Edits to a minibinder against D,D-heptose 1,7-bisphosphate phosphatase

Target, the Bacteroidota phosphatase: MLKYNEDWTLFLDRDGVINKRLPGRYVGDIEEFEFLFNVPNAIAKFSQIFGQIIVITNQQGVGKKLMTEEQLGAVHQHMYEKVEMAGGQIDAVYFCPDLKTDANPCRKPSPIMGLWAQRDFPKINFKKSIMVGDSLSDILFGKALKMETVLVETNREEMKAVLEMEKNERNFQVDRKVSGLWELAELIENEF

Starting binder, 63 residues: MALSFEDILRMLKEQLEELAERNGFADPQGVYRNDGSELRRVESPDQDESEFRRLIRENFLED

Predicted starting complex, target first:
């Protein structure tokens, strides 16, 4: 019997999970957007399992005025089109343009984007949800909403931060660690 | 010196309550929603402040 089904929501970080991070800067156009290994096909498999697939992304480049919302929209449309071509679907993308240094930013680990998603998709049950991210802020976001958490091991500094938190906090444990979304898709497909 | 996980959760709750008070059910910072064939920038529906505070309580405070 499969644990995950259409009652479950998959929450995905974008940078470092769907696409390669750019060292020291932000993906601001289609030419800079590069999928990580087999991600469109992984999302296609997830689309056959989960009821909703929601992207939650911190996009400080918009707040820094290094890109416009129109440029970000073009990147997200490109991402969606490639995912659709593989047979997958993304139901929504939430982004936060706030600066990390703002007094009370909407960026993860703040759970506010998750609550906005639940308002827009009332069937979302966070206890039947997975947060997949590459950073401590993603794991904290998921834990704050009582989701299952998956760490994608694409950022060495973030991996160290997560491991240190697990070592020091008995009540903080990542539910799963994977190399990428394709590995996660294969693991879920093979589990009962 | 370092914040515990429980301290972090408490801080996130306080920050969320402040955000809700400052913005109410103001427009999200950014959302693109699939309308069947493309992701399109949309504004979330307005809801009264008490509904958003209820979502905060249900998901964080557990009565």
């Amino acid at each position: 019997m499969l644990k995950y089904n259409e009652d479950w929501t998959l929450f995905l970080d974008r940078d470092g999970v769907i696409n390669k991070r750019l060292p020291g800067r932000y993906v601001g156009d289609i030419e800079e957007f590069e999928f990580l290994f087999n991600v469109p096909n992984a999302i296609a498999k997830f689309s056959q399992i989960f009821g909703q697939i929601i992207v939650i992304t911190n996009q400080q480049g918009v707040g820094k005025k290094l890109m416009t919302e129109e440029q970000l929209g073009a990147v997200h449309q490109h991402m969606y089109e490639k995912v659709e071509m593989a047979g997958g679907q993304i139901d929504a993308v939430y982004f936060c343009p706030d600066l990390k240094t703002d007094a009370n930013p909407c960026r993860k680990p703040s759970p506010i984007m998750g609550l906005w998603a639940q308002r827009d998709f009332p069937k979302i049950n966070f206890k039947k949800s997975i947060m997949v991210g590459d950073s401590l802020s993603d794991i904290l976001f998921g834990k704050a909403l009582k989701m299952e958490t998956v760490l994608v091991e694409t950022n060495r500094e973030e991996m160290k931060a997560v491991l240190e938190m697990e070592k020091n906090e008995r009540n903080f444990q990542v539910d799963r660690k994977v190399s990428g979304l394709w590995e996660l898709a294969e693991l879920i497909e093979n589990e009962f | 010196m370092a914040l515990s996980f429980e301290d972090i959760l408490r801080m996130l709750k306080e920050q969320l309550e402040e955000l809700a008070e400052r913005n109410g059910f103001a427009d999200p910072q950014g959302v693109y929603r699939n309308d069947g064939s493309e992701l399109r920038r949309v504004e979330s529906p307005d809801q009264d402040e008490s509904e958003f505070r209820r979502l905060i309580r249900e998901n964080f405070l557990e009565d």

The site spans a target strand and the surrounding helices and loops. Binder strand 1 pairs with the backbone of target D91, V93 and F95, while strand 2 lies against target H76 and Y80. Binder helix 1 reaches from target L140 and F172 to N104, and helix 2 covers target I112, L115 and W116.

All structures and effects on binding are computational judgments of a predicted interface, not measurements. Each round edits the baseline, the best design so far.

Round 1. L61P is expected to enhance affinity and enters the baseline. Leucine in this binder loop has no stable target contact, and proline only grazes target K146. Binder F5 and L55 gain packing on target M165 and Q118, respectively, so proline may act indirectly by restricting the backbone.

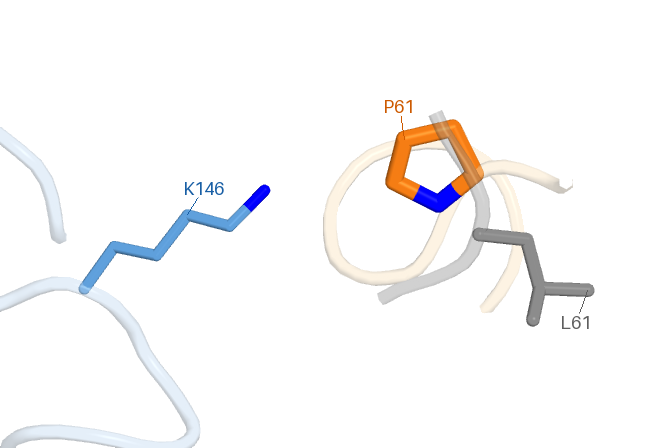
L61P near target K146, with the old side chain gray, the new one orange and target residues blue. These views use one predicted model apiece and draw its polar contacts as dashes; the text goes by what most predictions agree on, which may be fewer bonds.

Round 2. Q29L, Y32F and L55R together leave predicted affinity about the same and are not kept. Loop residue 29 moves from target F95 and P97 to C106, M113 and W116. Binder F32 lacks tyrosine's side-chain hydrogen bonds, while R55 adds one to target Q118. Gains and losses may cancel.

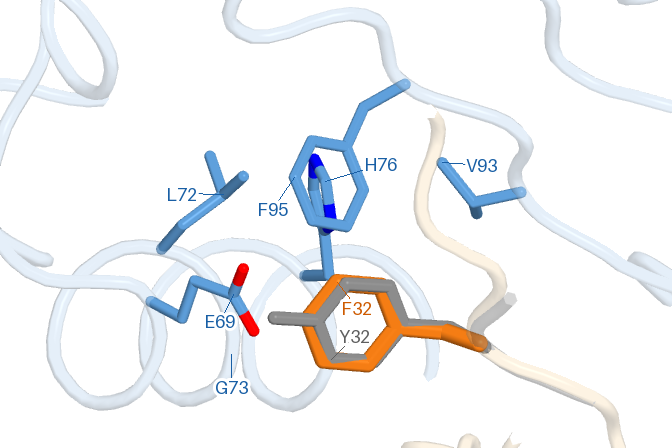
Y32F among target E69, L72, G73, H76, V93 and F95.

Round 3. F5N, N34K and L39T are expected to reduce affinity sharply, and the baseline stands. No reliable complex is predicted, so the new contacts are unknown. Binder F5 had nestled among target L140, M165 and F172, and L39 against target H76 and Y80; smaller polar residues plausibly suit neither surface.

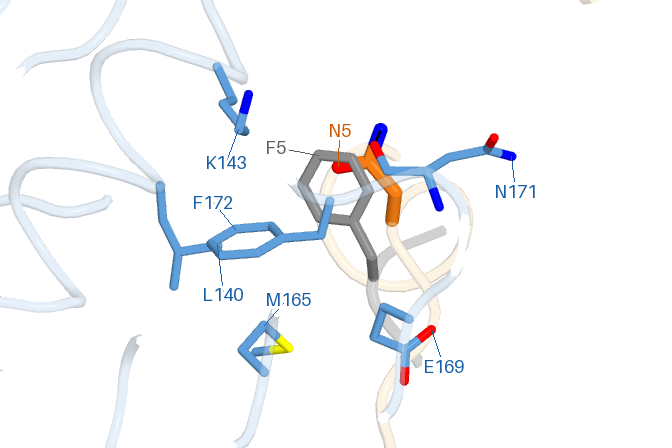
F5N with target L140, K143, M165 and F172.

Round 4. Q29L, Q47M and F52L are expected to enhance affinity, and all three carry forward. Binder L29 leaves target F95 and P97 for M113 and W116. Binder M47 rests on target W116 and R119, where glutamine only brushed R119, and L52 trades target L115 and W116 for I112. Nonpolar packing around W116 may explain the gain, though no edit is isolated.

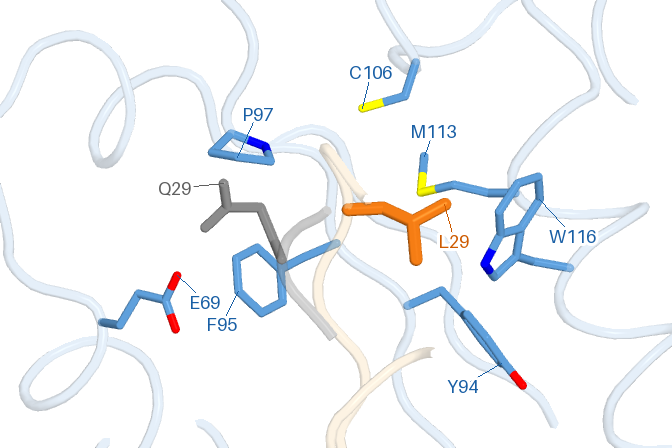
Q29L with target F95, P97, M113 and W116.

Round 5. L16Y brings a large expected reduction in affinity and is dropped. From helix 1, leucine touches target P111, I112 and L115, whereas tyrosine retains only P111. This hydrophobic patch probably cannot accommodate a larger, polar-tipped ring.

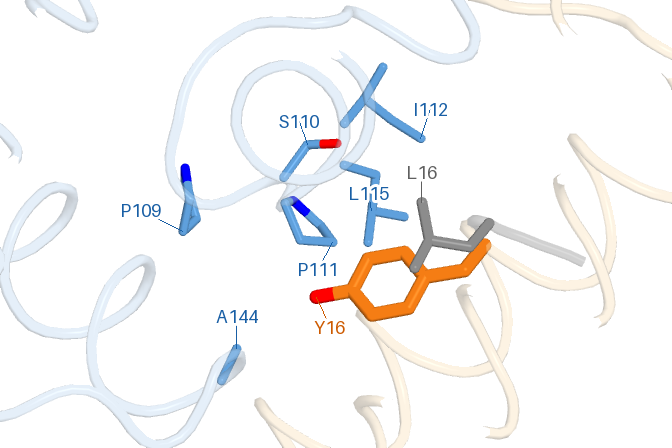
L16Y beside target P111, I112 and L115.

Round 6. Y32F alone makes little difference to predicted affinity, so the baseline keeps tyrosine. This strand 1 residue loses hydrogen bonds to the backbone of target E69 and G73, but still lies against G73, H76, V93 and F95 and adds L72. The hydroxyl appears dispensable.

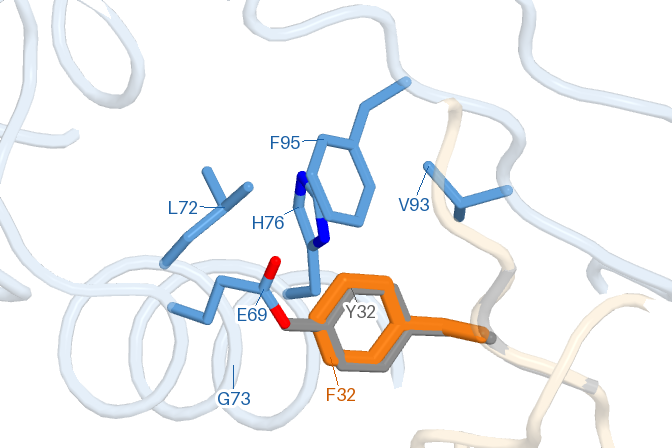
Y32F against target L72, G73, H76 and F95.

Round 7. With Y32R, S37R and E38F, affinity is expected to fall steeply, and the set is discarded. The binder cannot be placed with confidence. Its S37 and E38 had only skimmed the target near Y80, so exchanging the well-packed ring at 32 for a charge is the likeliest cause, though unproven.

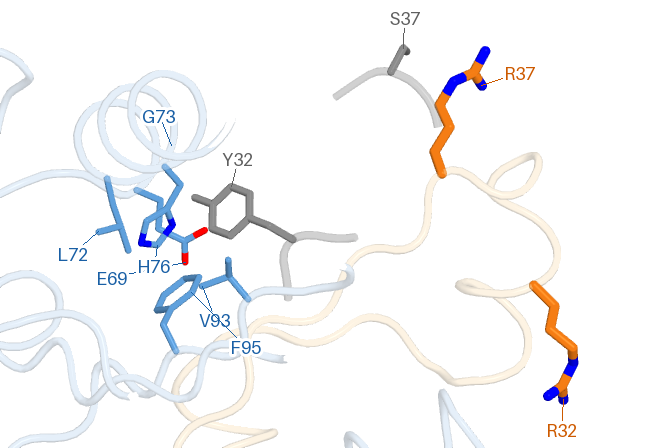
Y32R and S37R laid onto the earlier design's pose, with target H76, V93 and F95.

Round 8. S44P is expected to leave affinity essentially unchanged and is not adopted. In this binder loop, a hydrogen bond to target W116 gives way to packing on the same residue, apparently an even exchange.

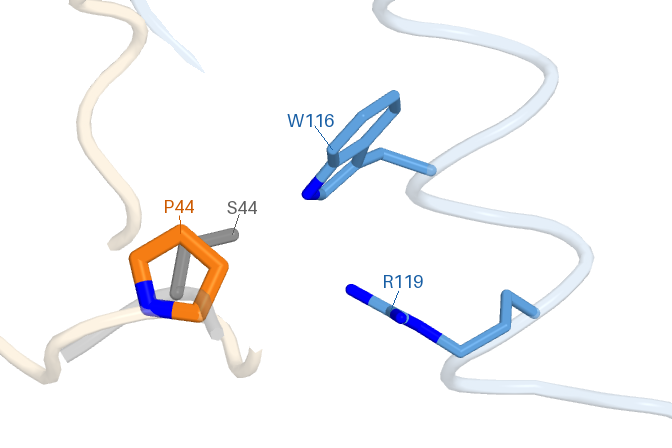
S44P beside target W116 and R119.

Round 9. N34R also has no clear effect on predicted affinity, leaving the baseline as it is. At the end of strand 1, asparagine hydrogen-bonds to target Y80 and the I90 backbone. Arginine replaces these bonds with a salt bridge to target D91 and added packing on Q89 and I90, seemingly of similar worth.

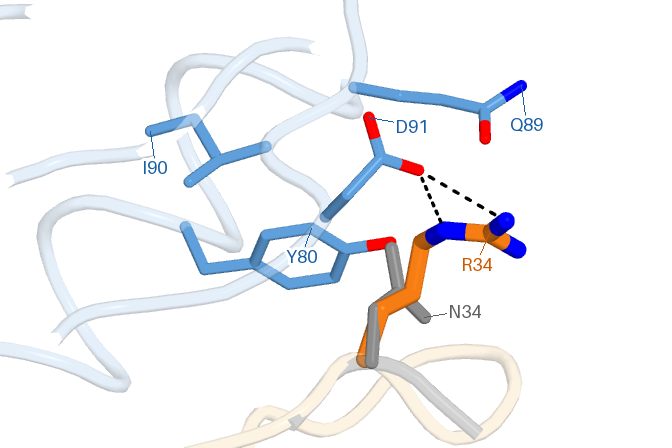
N34R with target Y80, Q89, I90 and D91.

Round 10. E6L, P28I and G30D are expected to reduce affinity greatly, and none is kept. Binder L6 loses glutamate's hydrogen bond to target N171, while I28 touches target C106 as proline did. Binder D30 preserves strand pairing with target F95 but brings a negative charge near target E69, so repulsion may contribute.

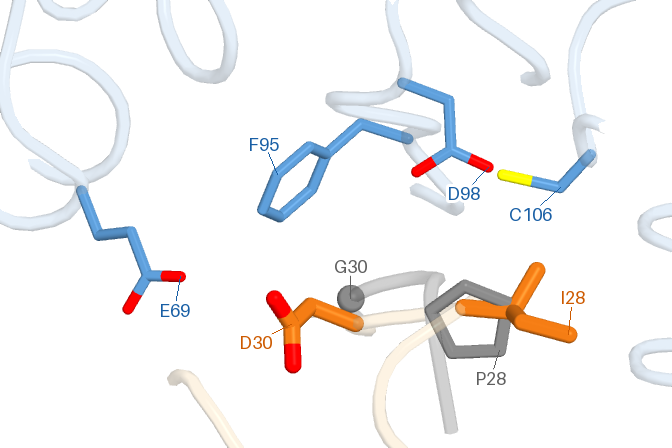
P28I and G30D near target E69, F95, D98 and C106.

Round 11. Y32F, N34R and F60M together are expected to enhance affinity, giving a new baseline. Binder F32 again adds target L72, and R34 again bridges to target D91. Loop residue 60 keeps target P111 but loses A144 and L145, while the backbone of binder G36 and S37 gains hydrogen bonds to target Y80 and Q77. The first two edits were each neutral alone, so the gain may come from F60M or from the combination; the contacts do not settle which.

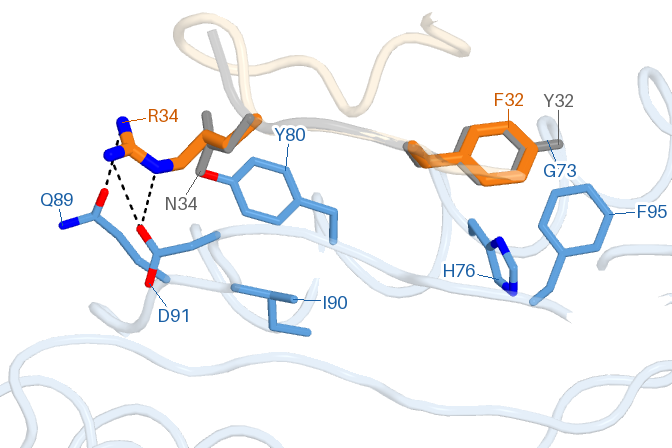
Y32F and N34R with target H76, Y80, D91 and F95.

Round 12. F32W, E38L and M47S lower the expected affinity and are set aside. Binder W32 keeps phenylalanine's partners, and residue 38 stays peripheral. Binder S47 hardly reaches target W116 and R119, which methionine covered, and nearby S44 and P45 lose hydrogen bonds to that pair. A loosened binder loop is the most plausible cause.

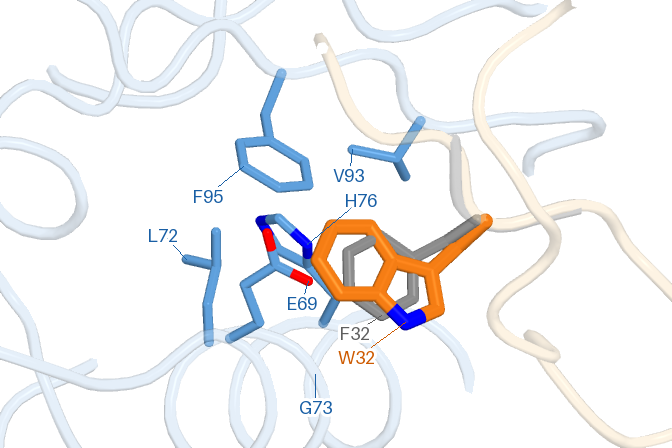
F32W among target L72, H76, V93 and F95.

Round 13. R33Q is predicted to be about neutral for affinity and is not carried forward. Arginine on strand 1 leans on target F121, whereas glutamine makes only glancing contact with target D91, A92, Y94 and D120. The F121 contact seems to matter little.

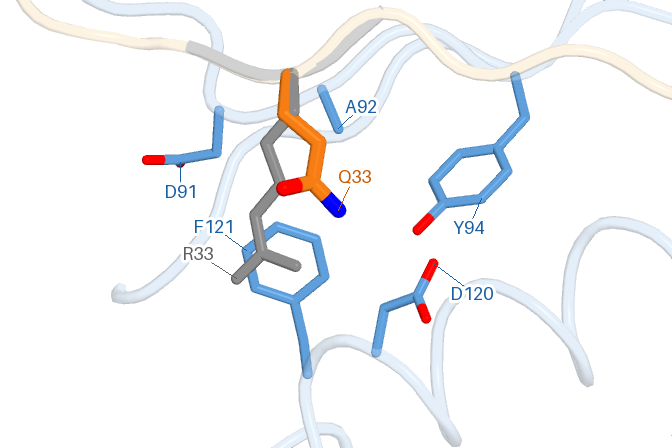
R33Q near target Y94, D120 and F121.

Round 14. For F5I, G30R and R33L, the expected reduction in affinity is large, and the baseline holds. Binder I5 retains target E169 and F172 but loses L140, K143, M165 and N171, while L33 still meets target F121. Binder R30 gains packing and a salt bridge to target D98. Lost packing at 5, strain from replacing glycine, or both may outweigh those additions.

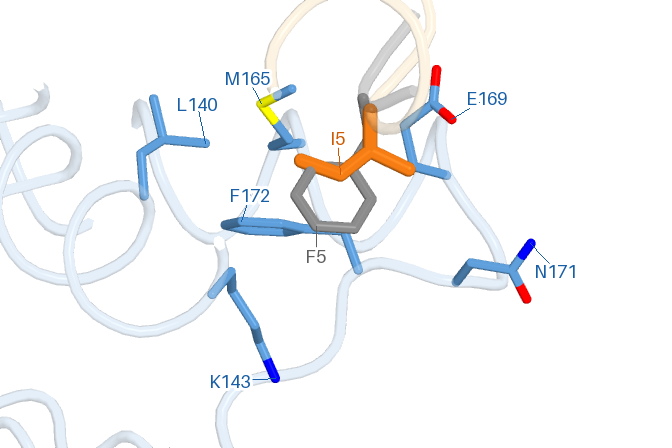
F5I with target L140, M165, E169 and F172.

Round 15. R22S, P28Y and G30F are expected to reduce affinity severely and are dropped. The modelled complex is too uncertain to give new contacts. Binder R22 and P28 had been marginal to the interface, while G30 paired with target F95, so a bulky ring there may disturb the strand pairing.

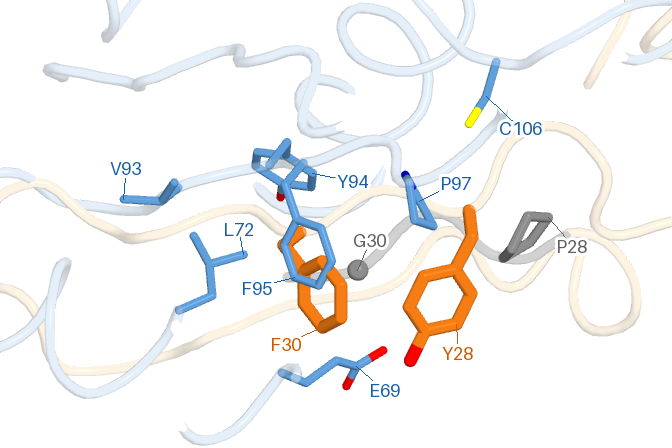
G30F and P28Y laid onto the earlier design's pose, with target E69, F95, P97 and C106.

Round 16. F5K, G30I and S44Y cut predicted affinity heavily, and the baseline is retained. Binder K5 loses the ring's contacts with target L140, K143 and M165. Binder I30 presses on target E69 and F95 but loses glycine's backbone hydrogen bond to F95. Binder Y44 exchanges hydrogen bonds with target W116 and R119 for one with D120. Any of these losses could contribute.

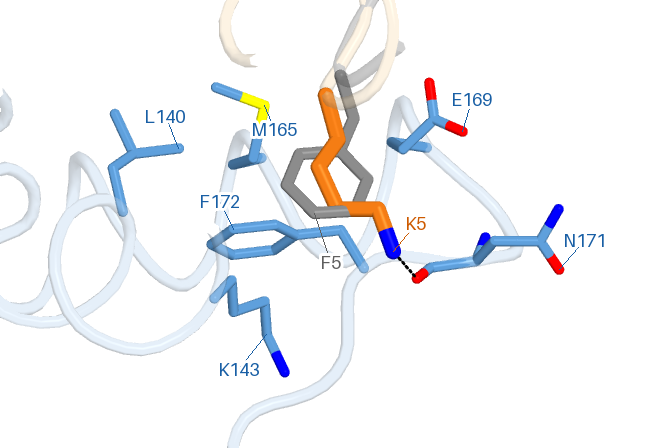
F5K with target L140, K143, E169 and F172.

Round 17. L12M, E18Y and L29F are expected to reduce affinity and are not kept. Binder M12 adds target L140, F29 adds target Y94, C96 and C106, and Y18 loses a faint contact with target N104. These changes do not readily explain the result, though contacts lost by binder Q15, R41 and L52 suggest a shifted fit.

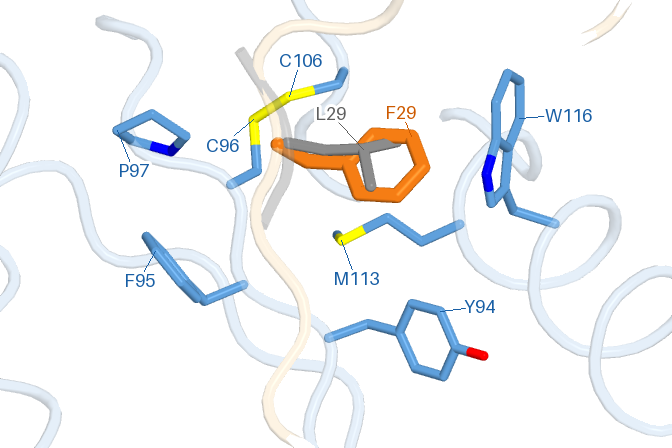
L29F among target Y94, C96, C106, M113 and W116.

The best design is that of round 11, carrying Q29L, Y32F, N34R, Q47M, F52L, F60M and L61P. Its interface is confidently modelled, and its predicted affinity is far better than the starting binder's.

Final binder: MALSFEDILRMLKEQLEELAERNGFADPLGVFRRDGSELRRVESPDMDESELRRLIRENMPED

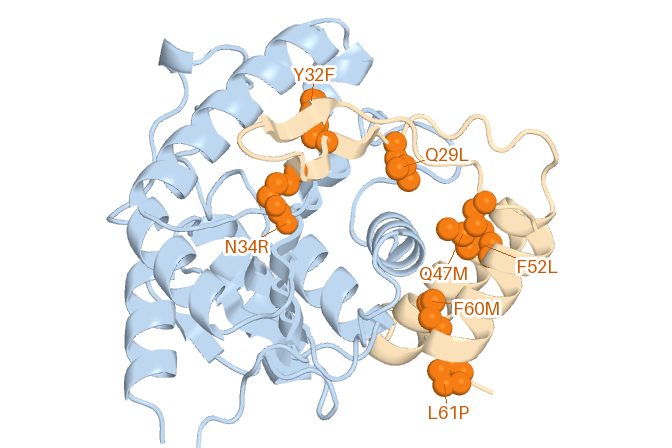
The final complex, with the target pale blue, the binder pale orange and side chains that differ from the start as orange spheres.

The predictions favor a binder that pairs strand 1 with target D91, V93 and F95 and covers the neighboring nonpolar patches. On that strand they favor glycine at 30, phenylalanine or tyrosine at 32, and arginine or asparagine at 34, while 33 tolerates glutamine. On helix 1 they favor phenylalanine at 5, against target L140, M165 and F172, and leucine at 16, against target P111 and I112. Binder L29, M47 and L52 are favored as a group around target I112, M113 and W116, as are P61 and, alongside F32 and R34, M60.

The clearest thing to avoid is tyrosine at binder position 16. Every variant replacing binder F5 or G30 also has far lower predicted affinity, although each carries other edits. With the same caveat, the predictions disfavor arginine at 32 and serine at 47. Larger side chains that add local contacts do not reliably improve the modelled fit.